# Fitting a minibinder to a Streptomyces winged helix regulator

The surface in question combined a hydrophobic patch, a rim of charged side chains and a stretch near the protein's C-terminus. It belonged to a winged helix-turn-helix transcriptional regulator from Streptomyces, and it was covered by a 76-residue minibinder with three helices and an acidic N-terminal loop.

Target sequence: MGDAPSGATWGRVSHALFRAGRLHRVHAGTLLRRVGLYPGQEILLMLLWDEDHRAQADLIRALALDASTVTKMLQRLEQAGFITRSPSPTDRRASVVSLTDAGQALRDQVADLWHELEQDATTLLSEEETTAVTGILGKIEEGLQQRLPGDRDTDGPPARAEGSPRVG

Starting binder: DDDGDDLSEDQLDLLYARFMARRAAKNGDLEALERIARDIFALVAGSGFSPAERRFRRREFRRLYRSLVREIRRSQ

Here is the predicted structure of the unmutated complex.
């Protein structure tokens, strides 16, 4: 017998963060599917909306996903008609990824989805509550971040020496 | 097929955090970028990735982070 049932469960704030975060993630995925996207694909498209005609190797590096995962993402985006792939003119073994007209049009559609997500998430909040909850969540995030291990054994971002707690 | 579209939770967390880092840089917000960078290193450290994959992801993010900091400083 390890613990009491109440001792095995999260407290009120932890439970609320879990449920709200999970529903936010599920809702965002539902909105993305309305325009034919799965979570993560919109981030790849954002890189192309910022700079079209990018080498596939550059996209893999920018996303920091393994090559096979990015290749699957690109195949599905191509099958959906949002991108095309062609050989690089300077390296025939390299692929260049380009937006189609439909892929370009997704930029505004996704922006509209994010506005809808924000509206849906805050629909029961007053303006004051929206501002307050952002601040409260920021405090919770900062407190948790101070407890997490940092990248102390490698060349990570410099720890802030003054005015901030050390990460770690 | 659903298997082809499924990123793990660790993969999605890192992908979205890197997206937020780029957005912070575009907005010229170095303080936000520094906070997000700490989050990314913590996410990698607490992930289910192999040690080799964690090393790769830390290295790639350090490269991105330096680039984003330079971008902010040039714009200011």
């Amino acid at each position: 017998m390890g613990d009491a049932p109440s001792g095995a469960t999260w407290g009120r704030v932890s439970h609320a963060l879990f449920r709200a975060g999970r529903l936010h993630r599920v809702h965002a995925g539902t909105l993305l599917r309305r325009v034919g996207l799965y979570p993560g694909q919109e981030i790849l498209l954002m890189l192309l909306w910022d700079e079209d005609h990018r080498a596939q190797a550059d996209l893999i590096r920018a996303l920091a996903l393994d090559a096979s995962t990015v290749t699957k993402m690109l195949q599905r985006l191509e099958q959906a008609g949002f991108i095309t792939r062609s050989p690089s003119p300077t390296d025939r073994r390299a692929s260049v990824v380009s937006l189609t007209d439909a892929g370009q049009a997704l930029r505004d559609q996704v922006a509209d989805l994010w506005h809808e997500l924000e509206q849906d998430a805050t629909t029961l909040l007053s303006e004051e509550e929206t501002t307050a909850v952002t601040g409260i969540l920021g405090k919770i995030e900062e407190g948790l971040q101070q407890r997490l291990p940092g990248d102390r054994d490698t060349d990570g971002p410099p720890a802030r020496a003054e005015g901030s707690p050390r990460v770690g | 097929d659903d298997d082809g579209d499924d990123l793990s939770e660790d993969q999605l967390d890192l992908l979205y955090a890197r997206f937020m880092a780029r957005r912070a840089a575009k907005n010229g917000d170095l303080e936000a970028l520094e906070r997000i960078a700490r989050d990314i290193f913590a996410l990698v450290a607490g992930s289910g990735f192999s040690p080799a994959e964690r090393r790769f992801r830390r290295r790639e993010f350090r490269r991105l982070y330096r680039s984003l900091v330079r971008e902010i400083r040039r714009s200011q």

All structures and binding outcomes here were computed, and none was measured in the lab. Each step edited the running best, which was initially the starting binder.

## Contacts along the three helices

The first step was R58->P in the binder's helix 3, where the arginine only grazed target D151 and T154. In this mutant, predicted binding was greatly diminished, and no reliable bound arrangement emerged. Proline lacks the backbone NH that a helix uses for hydrogen bonding, so a disrupted helix seemed a likelier cause than the loss of such light contacts.

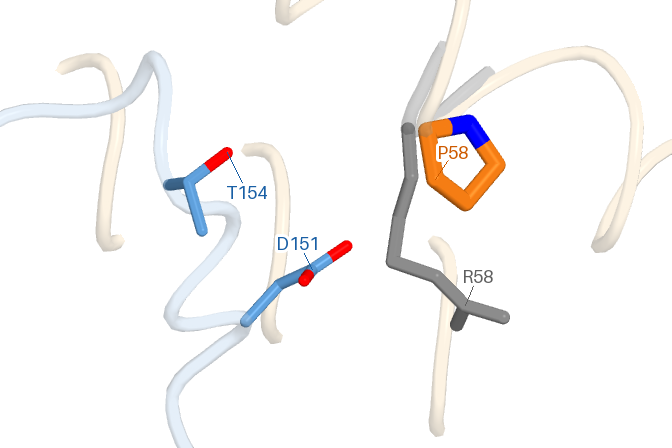
R58->P near target D151 and T154, with the old side chain in gray, the new one in orange and target residues in blue. Dashes in these pictures mark polar contacts in a single prediction; only those that persist from model to model count as bonds in the text.

Step 2 paired L15->F with R35->K. In helix 1, L15 rested against target I43 and L63, while in helix 2, R35 made a backbone hydrogen bond to target Q145. Next to the running best, this variant was predicted to bind far worse. Its placement on the target was uncertain, and this step alone could not assign the blame to either edit.

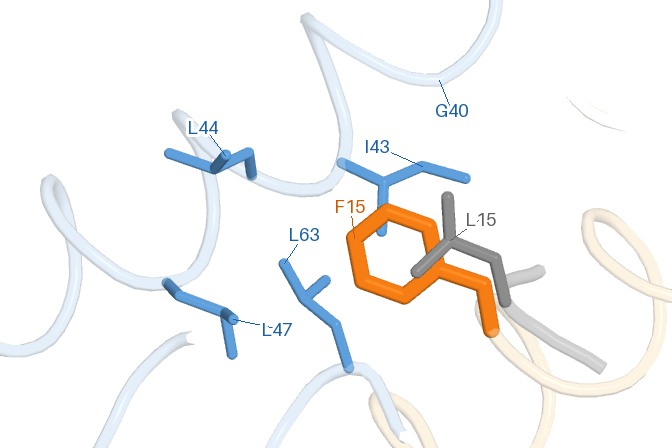
L15->F among target G40, I43, L44, L47 and L63.

Step 3 tried A42->L in helix 2, where the alanine touched target L148. Relative to the running best, the modelled interaction was neither stronger nor weaker. Leucine still met L148, but the binder shifted, and its F41 and R62 both lost contact with target D151. Those losses may have offset any benefit from the larger side chain.

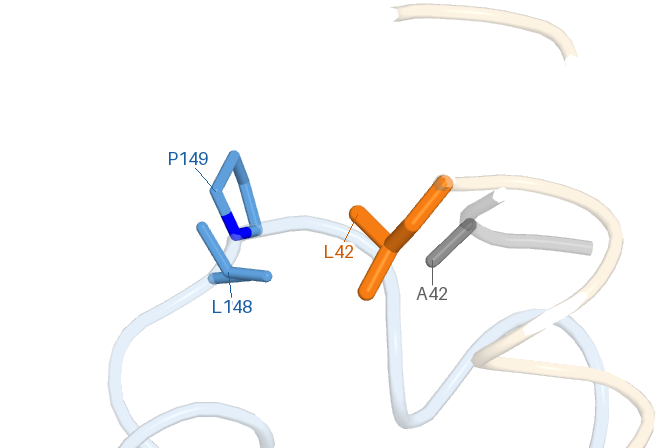
A42->L beside target L148 and P149.

Step 4 made R38->Q, replacing a helix 2 arginine that lay against target Q145. Predicted binding remained comparable. The glutamine hydrogen-bonded to Q145, which suggested that a neutral polar group could stand in for the charge.

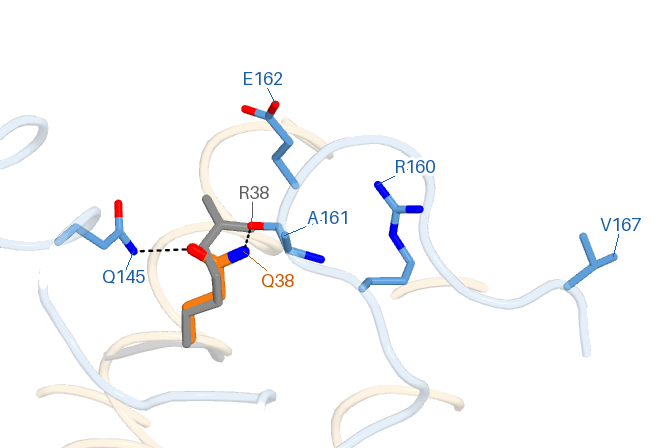
R38->Q with target Q145, R160, A161, E162 and V167.

Step 5 replaced the same arginine, with its contact to target Q145, through R38->K. Computed binding was preserved in this mutant. Lysine hydrogen-bonded to the Q145 backbone and leaned on both Q145 and target L148, but the extra contacts brought no evident advantage. The starting design remained the running best.

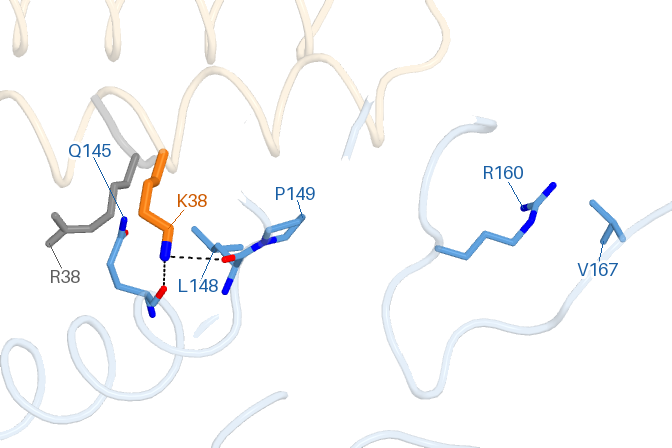
R38->K with target Q145, L148, P149, R160 and V167.

Step 6 made L15->F alone, at the leucine nestled against target I43 and L63. Next to the running best, the variant was expected to bind far worse, again with no dependable placement. This edit was therefore sufficient to explain step 2, although the effect of R35->K stayed unknown. Both residues are hydrophobic, so shape was the probable issue: a broad, rigid ring may not have fitted the space that leucine occupied.

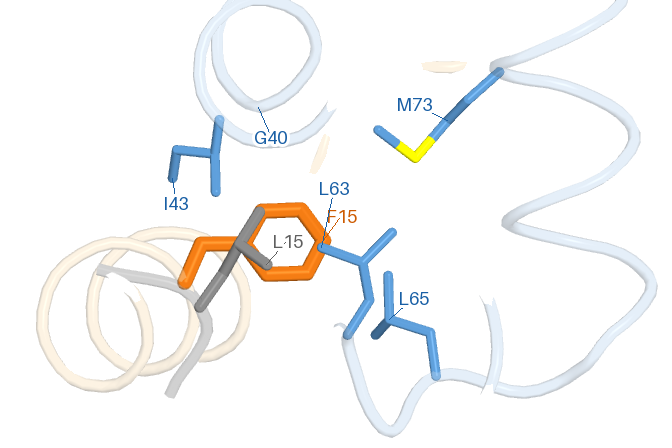
L15->F surrounded by target G40, I43, L63, L65 and M73.

## Helix 3 and the N-terminal loop

Step 7 was R63->Q in helix 3, where the binder's arginine sat near another positive charge, target R61. Relative to the running best, the predicted interaction was about as strong. Glutamine made no lasting target contact, and the binder moved: its D5 gained a salt bridge to target K72, while its R35 lost the hydrogen bond to target Q145. Any relief from repulsion apparently gave no net gain.

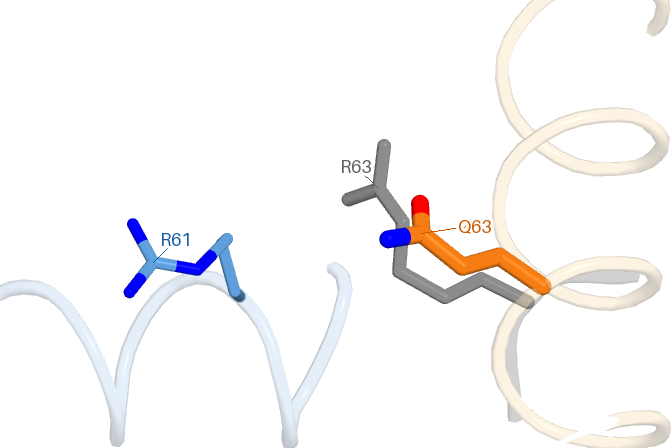
R63->Q near target R61.

Step 8 introduced L7->F in the binder's N-terminal loop, where leucine brushed target P39, G40 and T69. Predicted binding deteriorated. The ring pressed against target G40, L65, T69 and M73, yet binder R35 lost its hydrogen bond to target Q145. Accommodating the ring may have compromised the fit elsewhere, despite the richer local packing.

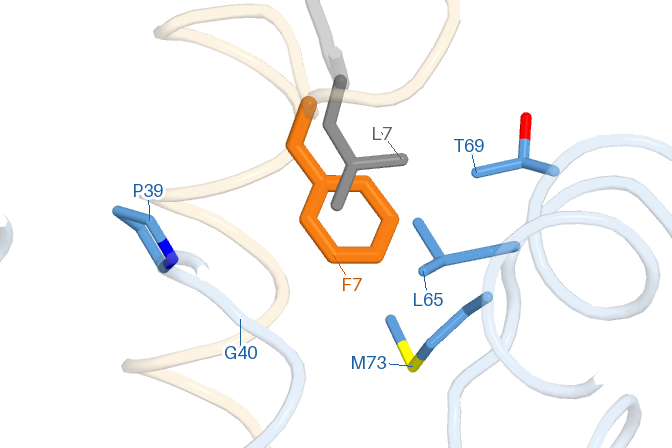
L7->F among target P39, G40, L65, T69 and M73.

Step 9 made R66->K at a helix 3 position with no persistent target contact. The mutant's modelled binding was preserved. Lysine also stayed clear of the target, as might be expected of a conservative swap outside the interface.

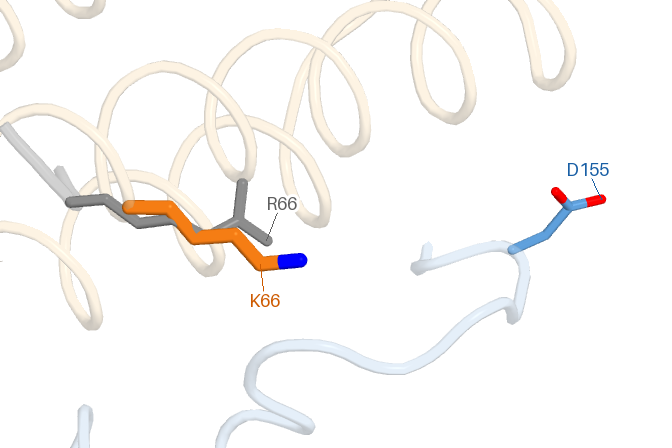
R66->K with target D155.

Step 10 returned to the arginine near target R61 with R63->N. Next to the running best, this variant was predicted to bind about equally well. Asparagine found no steady partner, binder R18 lost its hydrogen bond to target A62, and binder R22 came off target L47. Neither neutral replacement had helped, suggesting that the like-charge pair cost little. No edit had yet been carried forward.

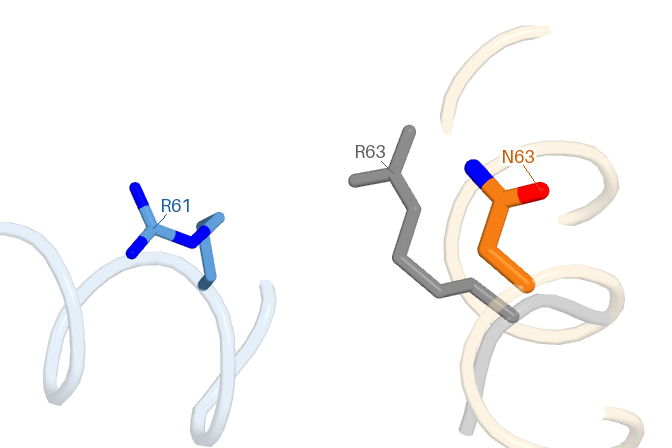
R63->N near target R61.

## Helix 1 and its neighbours

Step 11 combined F19->H and I36->A. In helix 1, F19 sat against target I43 and M46, whereas I36 in helix 2 had no stable target contact. Relative to the running best, the pair made the predicted interaction stronger, and both edits were carried forward.

Histidine kept the I43 and M46 contacts, and alanine remained off the target. Binder D39 moved away from the like-charged target E141 and lost its hydrogen bond to target Q145. A smaller, more polar ring may have fitted better, or trimming position 36 may have let the helices settle differently. Neither edit was tested alone, so neither could take the credit.

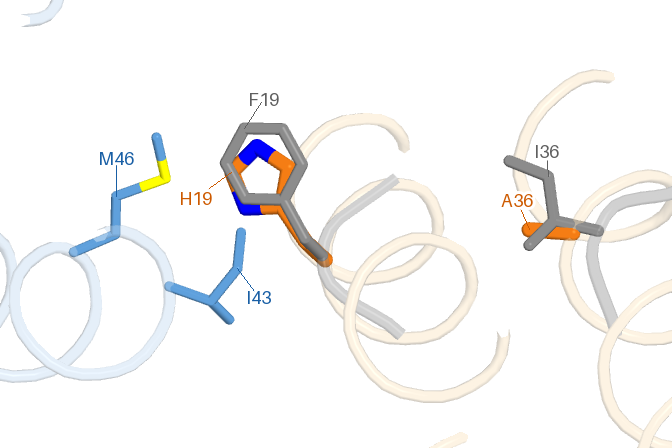
F19->H and I36->A, with target I43 and M46.

Step 12 tried R22->V in the binder's helix 1. In the running best, this arginine lay along target L47 and hydrogen-bonded to the backbone of target A62. Predicted binding deteriorated after the edit. Valine held neither contact, although binder D6 gained a salt bridge to target R76 and binder R35 packed against target Q145. Arginine offers a long nonpolar stem and a hydrogen-bonding tip, and valine probably lacked both the reach and the chemistry to replace it.

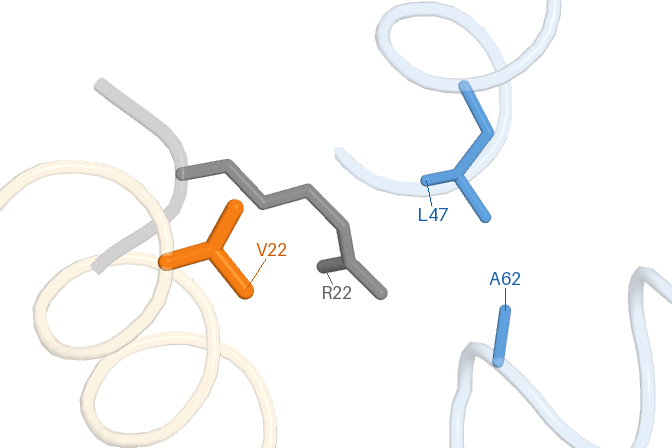
R22->V beside target L47 and A62.

Step 13 placed G4->Y in the loop preceding helix 1, where glycine had no regular target partner. Computed binding was preserved in the mutant, and the edit was not kept. Tyrosine lay against target Y38 and R76, and binder R62 picked up target G156. Ordering a flexible loop may have cost as much as these contacts returned.

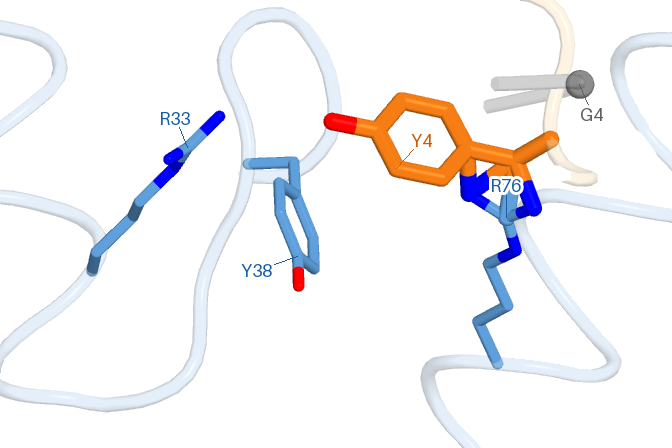
G4->Y with target R33, Y38 and R76.

## Helix 2 beside target Q145

Step 14 made D39->L, at an aspartate that by then only skimmed target Q145. Next to the running best, the variant was predicted to bind better, and it became the new running best. Leucine touched Q145 just as lightly, and binder R38 lost a hydrogen bond to that residue, so the contacts did not explain the gain. Removing a negative charge from the vicinity of target E141 may have helped, as may leucine's greater preference for helices.

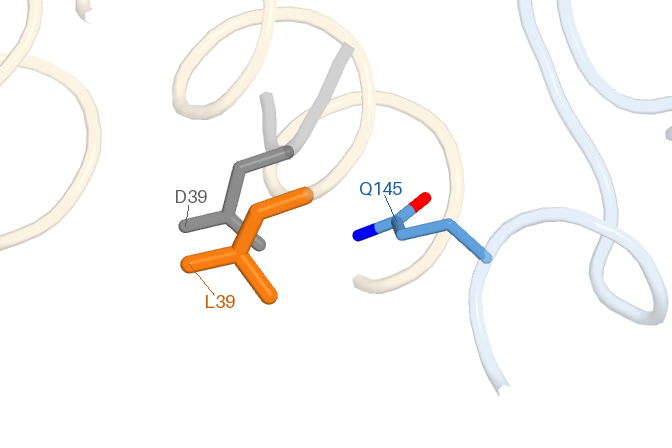
D39->L beside target Q145.

Step 15 tested R38->I, where the arginine still rested on target Q145. Relative to the running best, the expected interaction was neither stronger nor weaker. Isoleucine kept that contact, and binder L30 reached target A161. With glutamine and lysine also tolerated earlier, position 38 appeared to have little chemical preference.

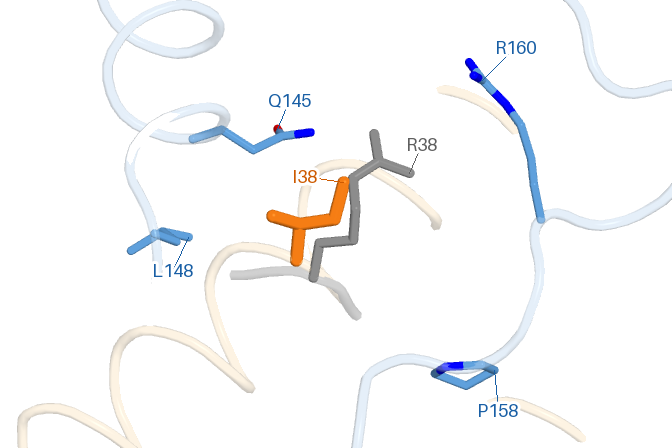
R38->I with target Q145, L148, P158 and R160.

Step 16 made L39->Y, replacing the leucine that lightly touched target Q145. Predicted binding remained comparable, so leucine stayed. Tyrosine only grazed target E141 and Q145, the binder shifted, and its R38 regained the hydrogen bond to Q145. That two such different side chains performed alike suggested that being rid of aspartate mattered more than specific packing.

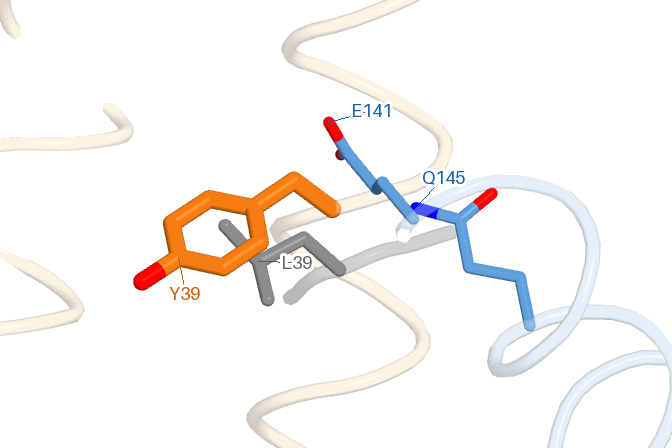
L39->Y near target E141 and Q145.

## Helix 3 beside target A64

Step 17 was R57->V, at a binder arginine that hydrogen-bonded to the backbone of target A64. The mutant's modelled binding was preserved, and the running best was unchanged. Valine made only glancing contact with A64, but the binder shifted and brought its F56 against that residue, while its D5 lost the salt bridge to target R76. The new packing may have balanced the lost polar contacts.

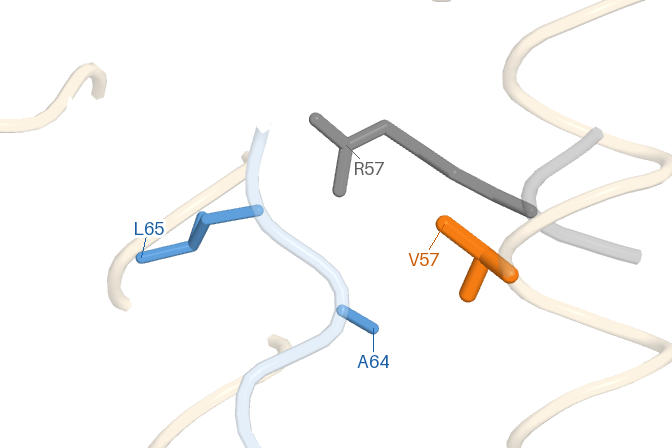
R57->V beside target A64 and L65.

Step 18 replaced the same hydrogen bond donor to target A64 through R57->Q. Next to the running best, this variant was predicted to bind better, and the edit was kept. The binder again shifted to set F56 against A64, but glutamine also retained the backbone hydrogen bond. It probably combined the advantages of the other two residues, being short enough to allow the packing while still able to donate the bond.

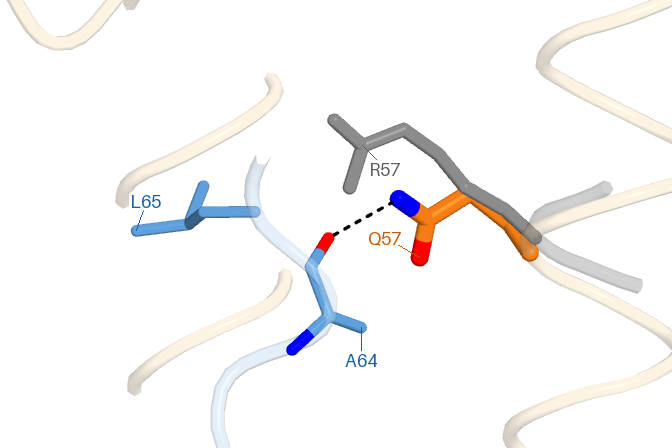
R57->Q beside target A64 and L65.

## What this target wants

The best design overall carried F19->H, I36->A, D39->L and R57->Q. It was predicted to bind far better than the start, with a confidently modelled interface.

Final binder: DDDGDDLSEDQLDLLYARHMARRAAKNGDLEALERAARLIFALVAGSGFSPAERRFQRREFRRLYRSLVREIRRSQ

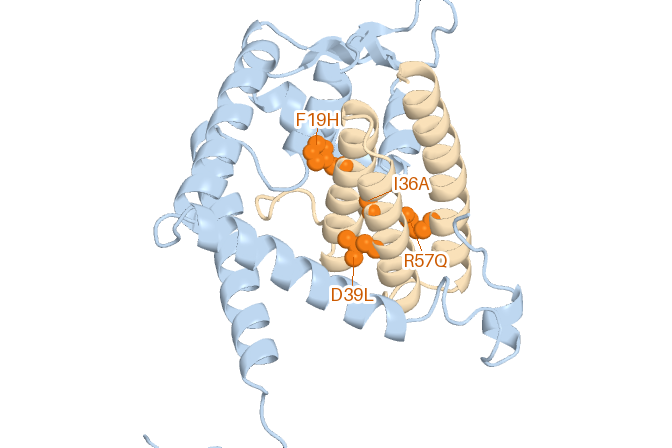
The final complex, with the target in pale blue, the binder in pale orange and side chains that differ from the start as orange spheres.

The predictions favored an interface centred on the binder's helix 1. They preferred leucine at position 15, against target L63 and L65, and a long hydrogen bond donor at 22, spanning target L47 and A62. Histidine at 19 sat against target I43, M46 and W114, though its benefit was inseparable from that of alanine at 36. Binder L12 on target P39 and Y16 on target E42 and I43 completed this core, but were never varied.

At the rim, the final model paired binder D5, D6, E9 and D13 with the target's basic R76, K72 and R25, and binder R23 and E60 with target D50 and R61, all likewise untested. The predictions favored an uncharged residue at binder position 39 and a mid-length neutral donor at 57, with F56 packed alongside on target A64. Positions 38, 63 and 66 tolerated every replacement tried.

They disfavored phenylalanine at 7 or 15, valine at 22 and proline at 58 within helix 3. On this surface, extra bulk and extra contacts were poor guides to predicted binding, and the modelled fit of the whole binder appeared to count for more.